The target is a fibronectin type-III domain of human receptor-type tyrosine-protein phosphatase beta. A nanobody meets it along a run of strands and the neighbouring loops, where hydrophobic, polar and charged side chains mix.

Target sequence: KVANLEANNNGRMRSLVVSWSPPAGDWEQYRILLFNDSVVLLNITVGKEETQYVMDDTGLVPGRQYEVEVIVESGNLKNSERCQGRTVPLAVL

Starting nanobody: QVQLQESGGGLVQPGGSLRLSCAASGTSRPLKQMGWYRQAPGKERELVASIDSNDGTFYAESVEGRFTISRDNVKNTLYLQMNSLKPEDTAMYYCRDYTTKSWGQGTQVTVSS

In silico complex, binder last:
């Protein structure tokens, strides 16, 4: 599984930067899922050399909590980690 | 930068079928990871189906078994075959290229008796 999985808003209302550290051993690729309240909003793969993915054009809503899952895929083997990230809310008043 | 143009939407009766197309231009490389999203009035945009670089597919639970995503890299075109359409499938449908983060402008699908 990946280590240090985080989803940080970096001061942005409509983006999250997902970052992680590579797992031990051999693997082929990562799969990244984004959830809002259990509904999948994104399901993509990225290469084994990647350690981050920017979510900035998936229709993220300010101040909303999302769940991110990063899956390490290697043949029939997969291992995942999940984290939560929240976008910056709109200014109120 | 890739430019995406959807087509194939329209008005259809419940139980009917439509095939959406998304033509890509402005690139000489094959399409890789792509997806279809939809947005009904008053609702948030939702992922309908996606296809990865190895032709692995994902479908939202609400459309699984009824919709099929496919890609033709000779024509640089993404397709969504929609069967057994229901009124709740009514929405503007958008094509997405995950590599360039490009969106098409959308094609309207309306399922109504």
């Amino acid at each position: 599984k990946v280590a240090n999985l985080e989803a940080n808003n970096n001061g942005r209302m409509r983006s999250l930067v997902v970052s992680w550290s590579p797992p031990a051993g051999d693997w082929e690729q990562y799969r990244i899922l984004l959830f809002n309240d259990s509904v999948v909003l994104l399901n993509i793969t990225v290469g084994k050399e990647e350690t981050q993915y920017v979510m900035d054009d998936t229709g993220l809503v300010p101040g909303r909590q999302y769940e991110v899952e990063v899956i390490v895929e290697s043949g029939n083997l997969k291992n995942s980690e999940r984290c939560q990230g929240r976008t910056v809310p709109l200014a109120v008043l | 930068q890739v430019q995406l143009q959807e087509s194939g939407g329209g008005l259809v009766q419940p139980g009917g079928s439509l095939r959406l197309s998304c033509a890509a231009s402005g690139t000489s490389r094959p399409l890789k990871q792509m997806g279809w999203y939809r947005q009904a009035p008053g609702k948030e945009r939702e992922l309908v189906a996606s296809i990865d670089s190895n032709d692995g597919t994902f479908y939202a639970e609400s459309v699984e078994g009824r919709f099929t995503i496919s890609r033709d890299n000779v024509k640089n075109t993404l397709y969504l075959q929609m069967n057994s359409l229901k009124p709740e499938d009514t929405a503007m449908y958008y094509c997405r290229d995950y590599t360039t983060k490009s969106w098409g402008q959308g094609t309207q699908v309306t399922v109504s008796s």

Residues are numbered sequentially along each chain, without an antibody numbering scheme. All structures and outcomes here are computed predictions, not measurements. Each design makes one substitution in the best design so far and is compared with it.

Is predicted binding worse or better with Y98N? Better, so this becomes the best design so far. In the binder's CDR3, Tyr98 lies against target Leu42 and Ile44, while the smaller Asn98 touches only Ile44. Elsewhere, binder Glu44 gains contacts with target Asn36 and Val61, and binder Leu47 with target Val40, although binder Gln33 and Tyr37 give up some of theirs. Removing the ring may let the surfaces settle together differently.

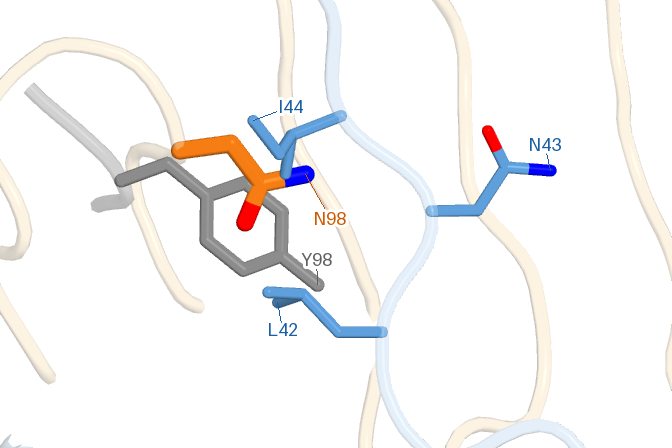
Y98N beside target Leu42, Asn43 and Ile44, with the old side chain gray, the new one orange and the target's residues blue. Only one of the repeated predictions is pictured each time, with dashes for its possible hydrogen bonds; the description keeps to bonds found in a majority of the models.

Is the binder expected to bind better with K101V? No, far worse. Lys101 in CDR3 forms a salt bridge with target Asp56, hydrogen-bonds to the Val54 backbone and rests against Tyr53 and Asp57. Valine keeps only the Asp57 contact, which suggests that this acidic loop needs lysine's reach and charge.

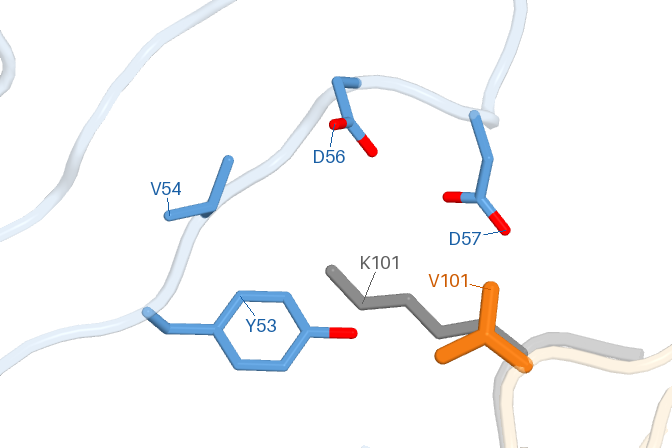
K101V with target Tyr53, Val54, Asp56 and Asp57.

Would N98V likely compromise the binder's hold? Yes, the predicted hold weakens. Valine touches target Ile44 just as asparagine does, while binder Leu47 loses contact with target Asn43. A hydrophobic neighbour evidently does not guarantee that a hydrophobic side chain will do better.

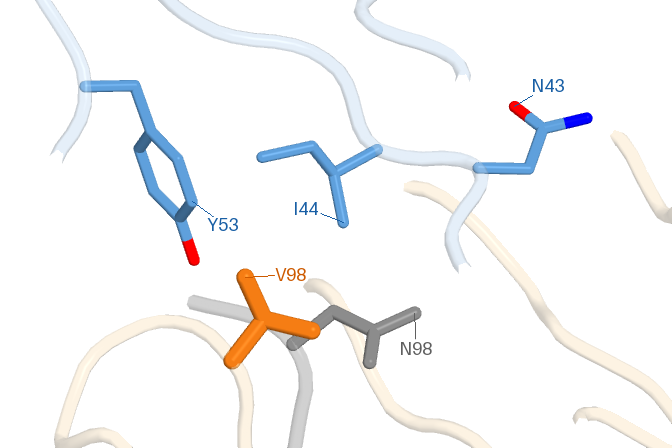
N98V near target Asn43, Ile44 and Tyr53.

Does D52L improve, impair or maintain binding? It is predicted to impair it greatly. Asp52 in CDR2 forms a salt bridge with target Arg31, whereas leucine only grazes Arg31 and Thr45. It probably leaves the arginine without a polar partner and offers little packing in return.

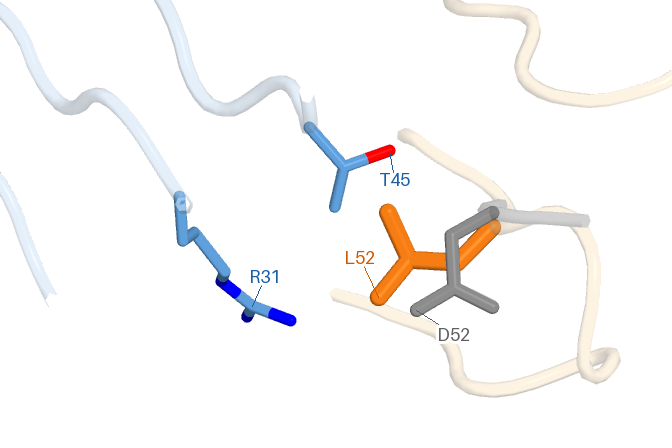
D52L facing target Arg31 and Thr45.

Is modelled binding worse or better with R96N? Worse. Arg96 in CDR3 pairs with target Asp57, which the short, neutral asparagine hardly reaches. Binder Asn98 gains a hydrogen bond to target Tyr53 as Lys101 loses its packing there, and the exchange apparently cannot make up for the salt bridge.

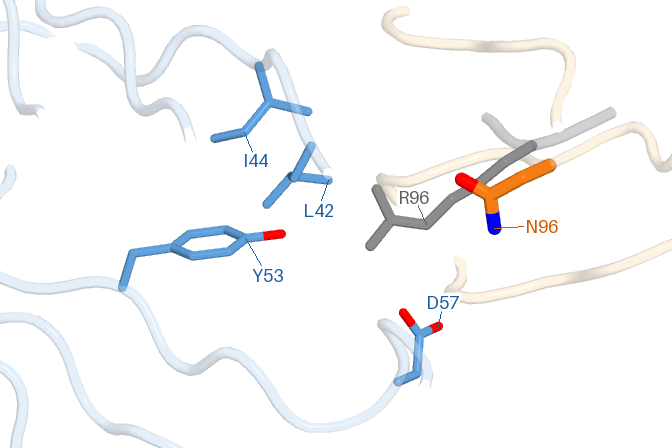
R96N among target Leu42, Ile44, Tyr53 and Asp57.

Does the binder bind better with R96P? No, it is predicted to do far worse. The complex cannot be modelled reliably, so the new contacts are unknown. Proline cannot form the salt bridge to target Asp57, and it may also distort the backbone at the base of CDR3.

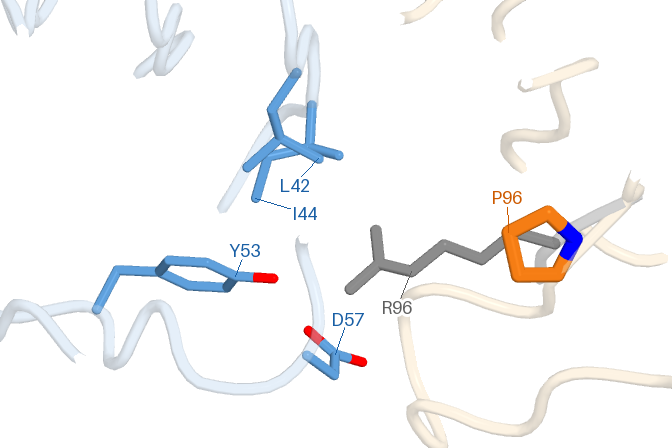
R96P with target Leu42, Ile44, Tyr53 and Asp57.

Would F58H likely loosen the binder's grip? Yes, it probably would. Phe58 in CDR2 lies against target Val40 and Asn43, and histidine only brushes them. The smaller, more polar ring seems to cover this patch less well.

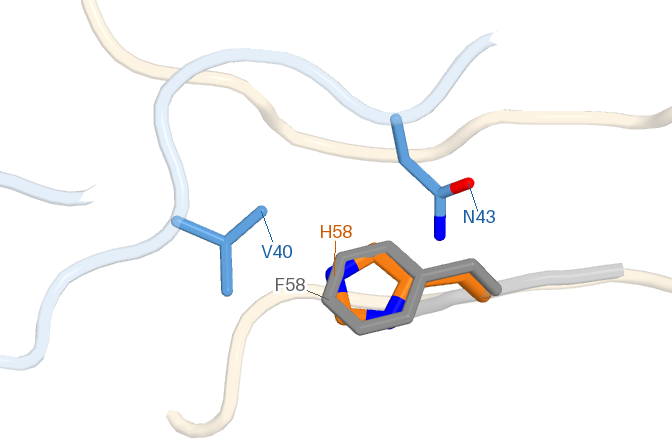
F58H beside target Val40 and Asn43.

Should N98Q improve, impair or maintain binding? It likely impairs it. Glutamine keeps the amide and the contact with target Ile44 but is one carbon longer. Binder Glu44 loses target Val61, and binder Leu47 loses target Asn43, so the extra length may shift how the nanobody sits.

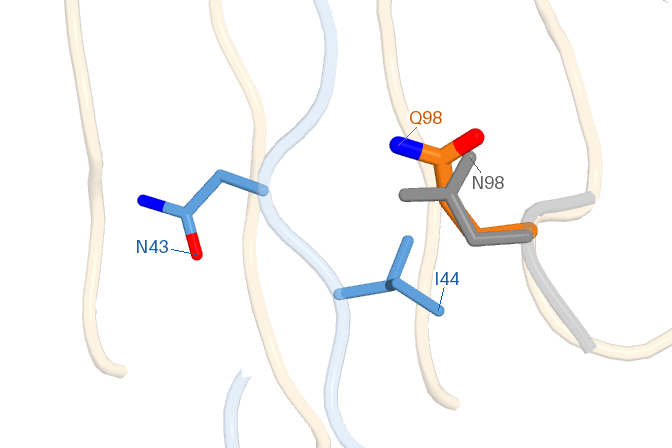
N98Q near target Asn43 and Ile44.

Is computed binding worse or better with N98R? Far worse. Asparagine's contact with target Ile44 gives way to an arrangement too uncertain to interpret. A long, charged side chain may be hard to fit here, and the results with tyrosine, valine and glutamine also fit a preference for something both short and polar.

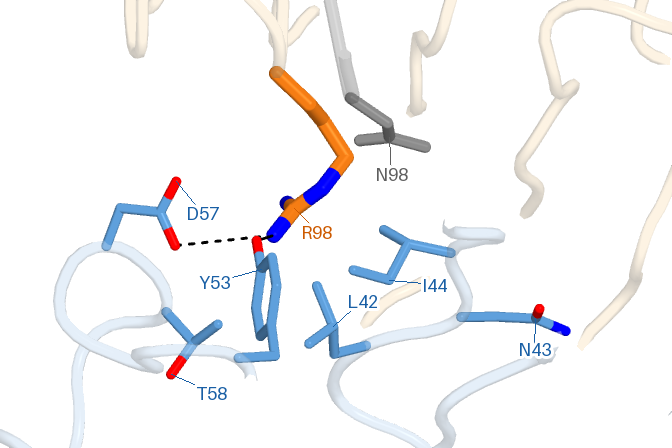
N98R surrounded by target Leu42, Asn43, Ile44, Tyr53, Asp57 and Thr58.

Is the binder predicted to bind better with S50G? No, about the same, and Ser50 stays. This CDR2 serine only skims target Asn43, and glycine makes no consistent contact, so the hydroxyl appears to contribute little. Binder Glu44 meanwhile trades target Val61 for Leu41 and Tyr66.

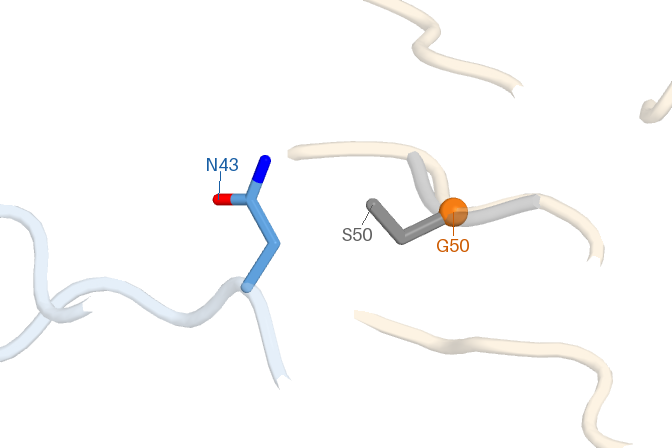
S50G next to target Asn43.

Would R96T likely compromise the hold on the target? Yes, the modelled hold slackens. Threonine loses the salt bridge to target Asp57 and finds no lasting partner. Binder Gln33 and Tyr37 regain contacts while Glu44 and Leu47 lose some. As with asparagine and proline, the missing charge pair is a plausible cause.

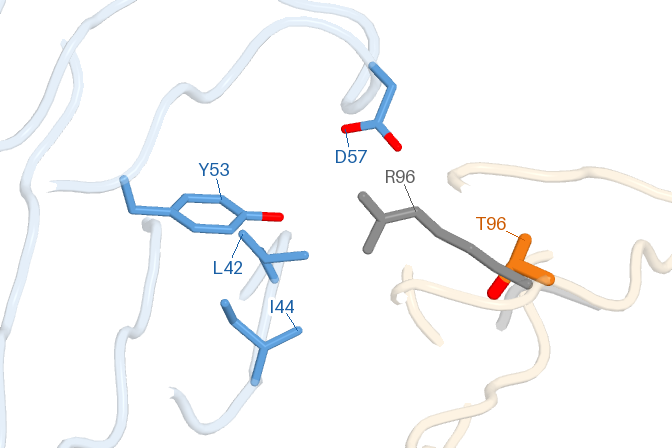
R96T among target Leu42, Ile44, Tyr53 and Asp57.

Does K101H improve, impair or maintain predicted binding? It impairs it. Histidine packs against target Tyr53 and hydrogen-bonds to it, but lacks lysine's links to Val54, Asp56 and Asp57. Its bond to Tyr53 may explain why it fares less badly than valine, though a mostly neutral ring cannot replace the salt bridge.

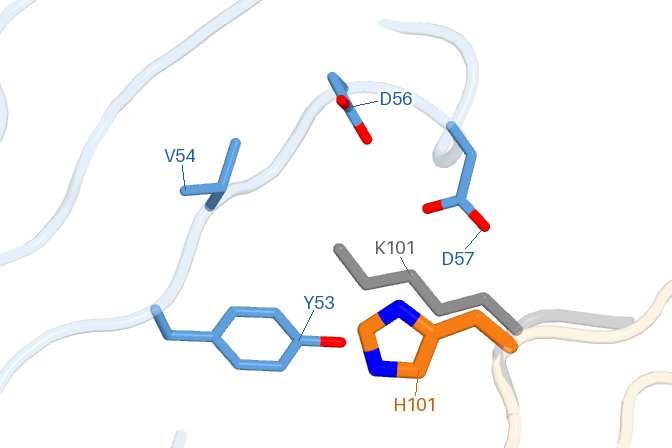
K101H with target Tyr53, Val54, Asp56 and Asp57.

Is predicted binding worse or better with D52Y? Better, and it joins Y98N in the best design so far. The salt bridge to target Arg31 goes, but tyrosine hydrogen-bonds to Arg31 and to both the side chain and backbone of Asn43. It also packs against those residues and Thr45. Binder Gln33 regains target Ile44, and binder Glu44 swaps target Val61 for Leu41 and Tyr66. Unlike leucine, tyrosine supplies a broad surface together with a polar tip, which probably outweighs the lost charge.

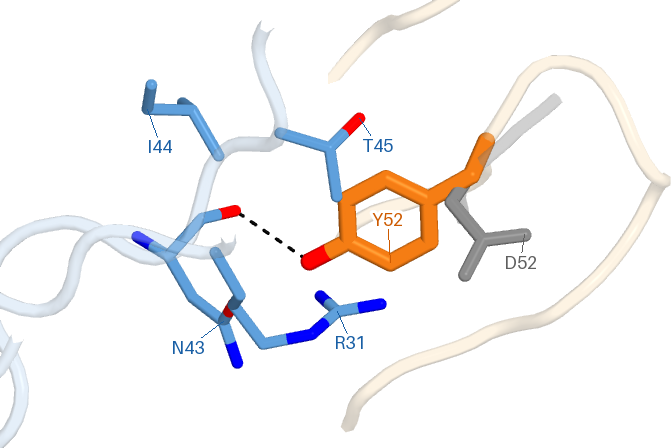
D52Y facing target Arg31, Asn43, Ile44 and Thr45.

Is the binder expected to bind better with Y52H? No, worse. Histidine still hydrogen-bonds to target Arg31 and touches Asn43 and Ile44, but loses the bonds to Asn43 and the packing on Arg31 and Thr45. The shorter side chain seems unable to span the same patch.

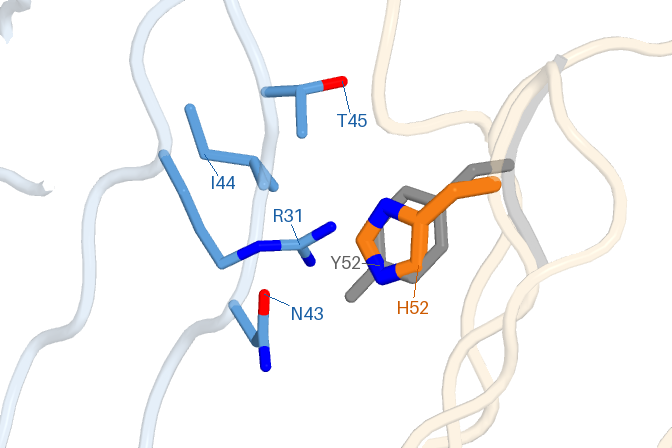
Y52H beside target Arg31, Asn43, Ile44 and Thr45.

Would S50F likely weaken the binder's hold? Yes, the predicted loss is large. Serine sits just within reach of target Asn43, and with phenylalanine there is no dependable model of the complex. Since glycine is tolerated, crowding by the ring is a reasonable guess.

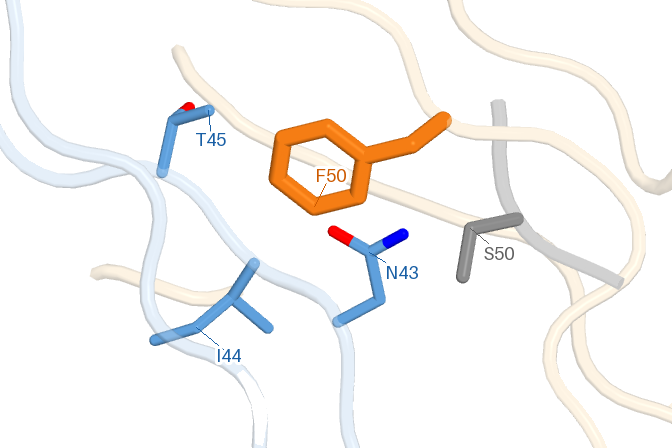
S50F near target Asn43, Ile44 and Thr45.

Should Y52K improve, impair or maintain binding? It likely impairs it. Lysine touches target Arg31 but loses tyrosine's hydrogen bonds and brings a positive charge close to target Arg31 and Lys78, where repulsion is expected. Binder Gln33 also loses its packing on target Ile44 and a hydrogen bond to Thr45, though it now rests against that threonine.

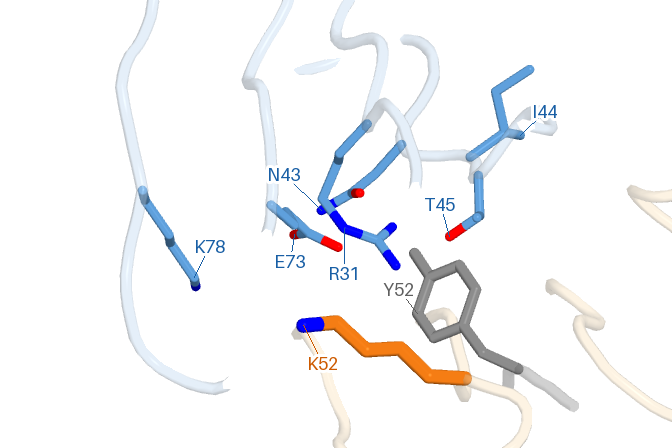
Y52K with target Arg31, Asn43, Ile44, Thr45, Glu73 and Lys78.

The best design overall is D52Y+Y98N. It is predicted to bind far better than the starting nanobody, with moderate confidence in the modelled interface.

Final nanobody: QVQLQESGGGLVQPGGSLRLSCAASGTSRPLKQMGWYRQAPGKERELVASIYSNDGTFYAESVEGRFTISRDNVKNTLYLQMNSLKPEDTAMYYCRDNTTKSWGQGTQVTVSS

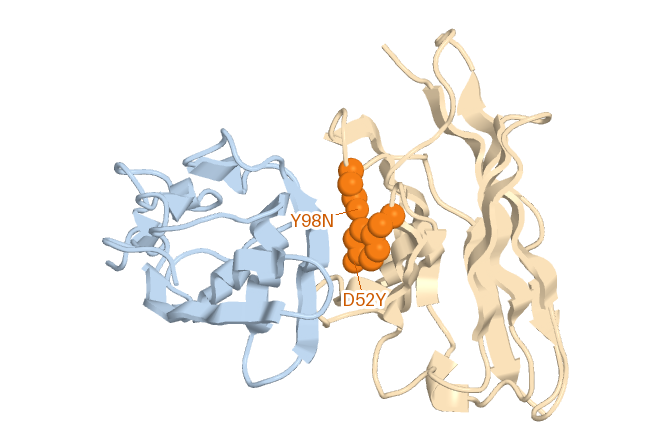
The final complex, with the target pale blue, the binder pale orange and the side chains that differ from the start as orange spheres.

For this target, the predictions favor long, positively charged side chains facing the acidic loop: binder Arg96 against target Asp57, and binder Lys101 against target Asp56. Every shorter, uncharged replacement tried there does worse, especially proline at 96 and valine at 101.

Along the strands, they favor tyrosine at binder position 52, where it can both pack and hydrogen-bond around target Arg31 and Asn43. Histidine falls short there, and leucine and lysine are best avoided. Binder position 58 does better with phenylalanine than histidine over target Val40 and Asn43. Position 98, beside target Ile44, prefers short, polar asparagine to longer, bulkier or hydrophobic choices, and position 50 should stay small.

Binder Gln33 in CDR1 and the framework residues Tyr37, Glu44, Leu47 and Trp103 complete the modelled interface, including a salt bridge from Glu44 to target Arg64. None of them is substituted here, so their preferences remain untested.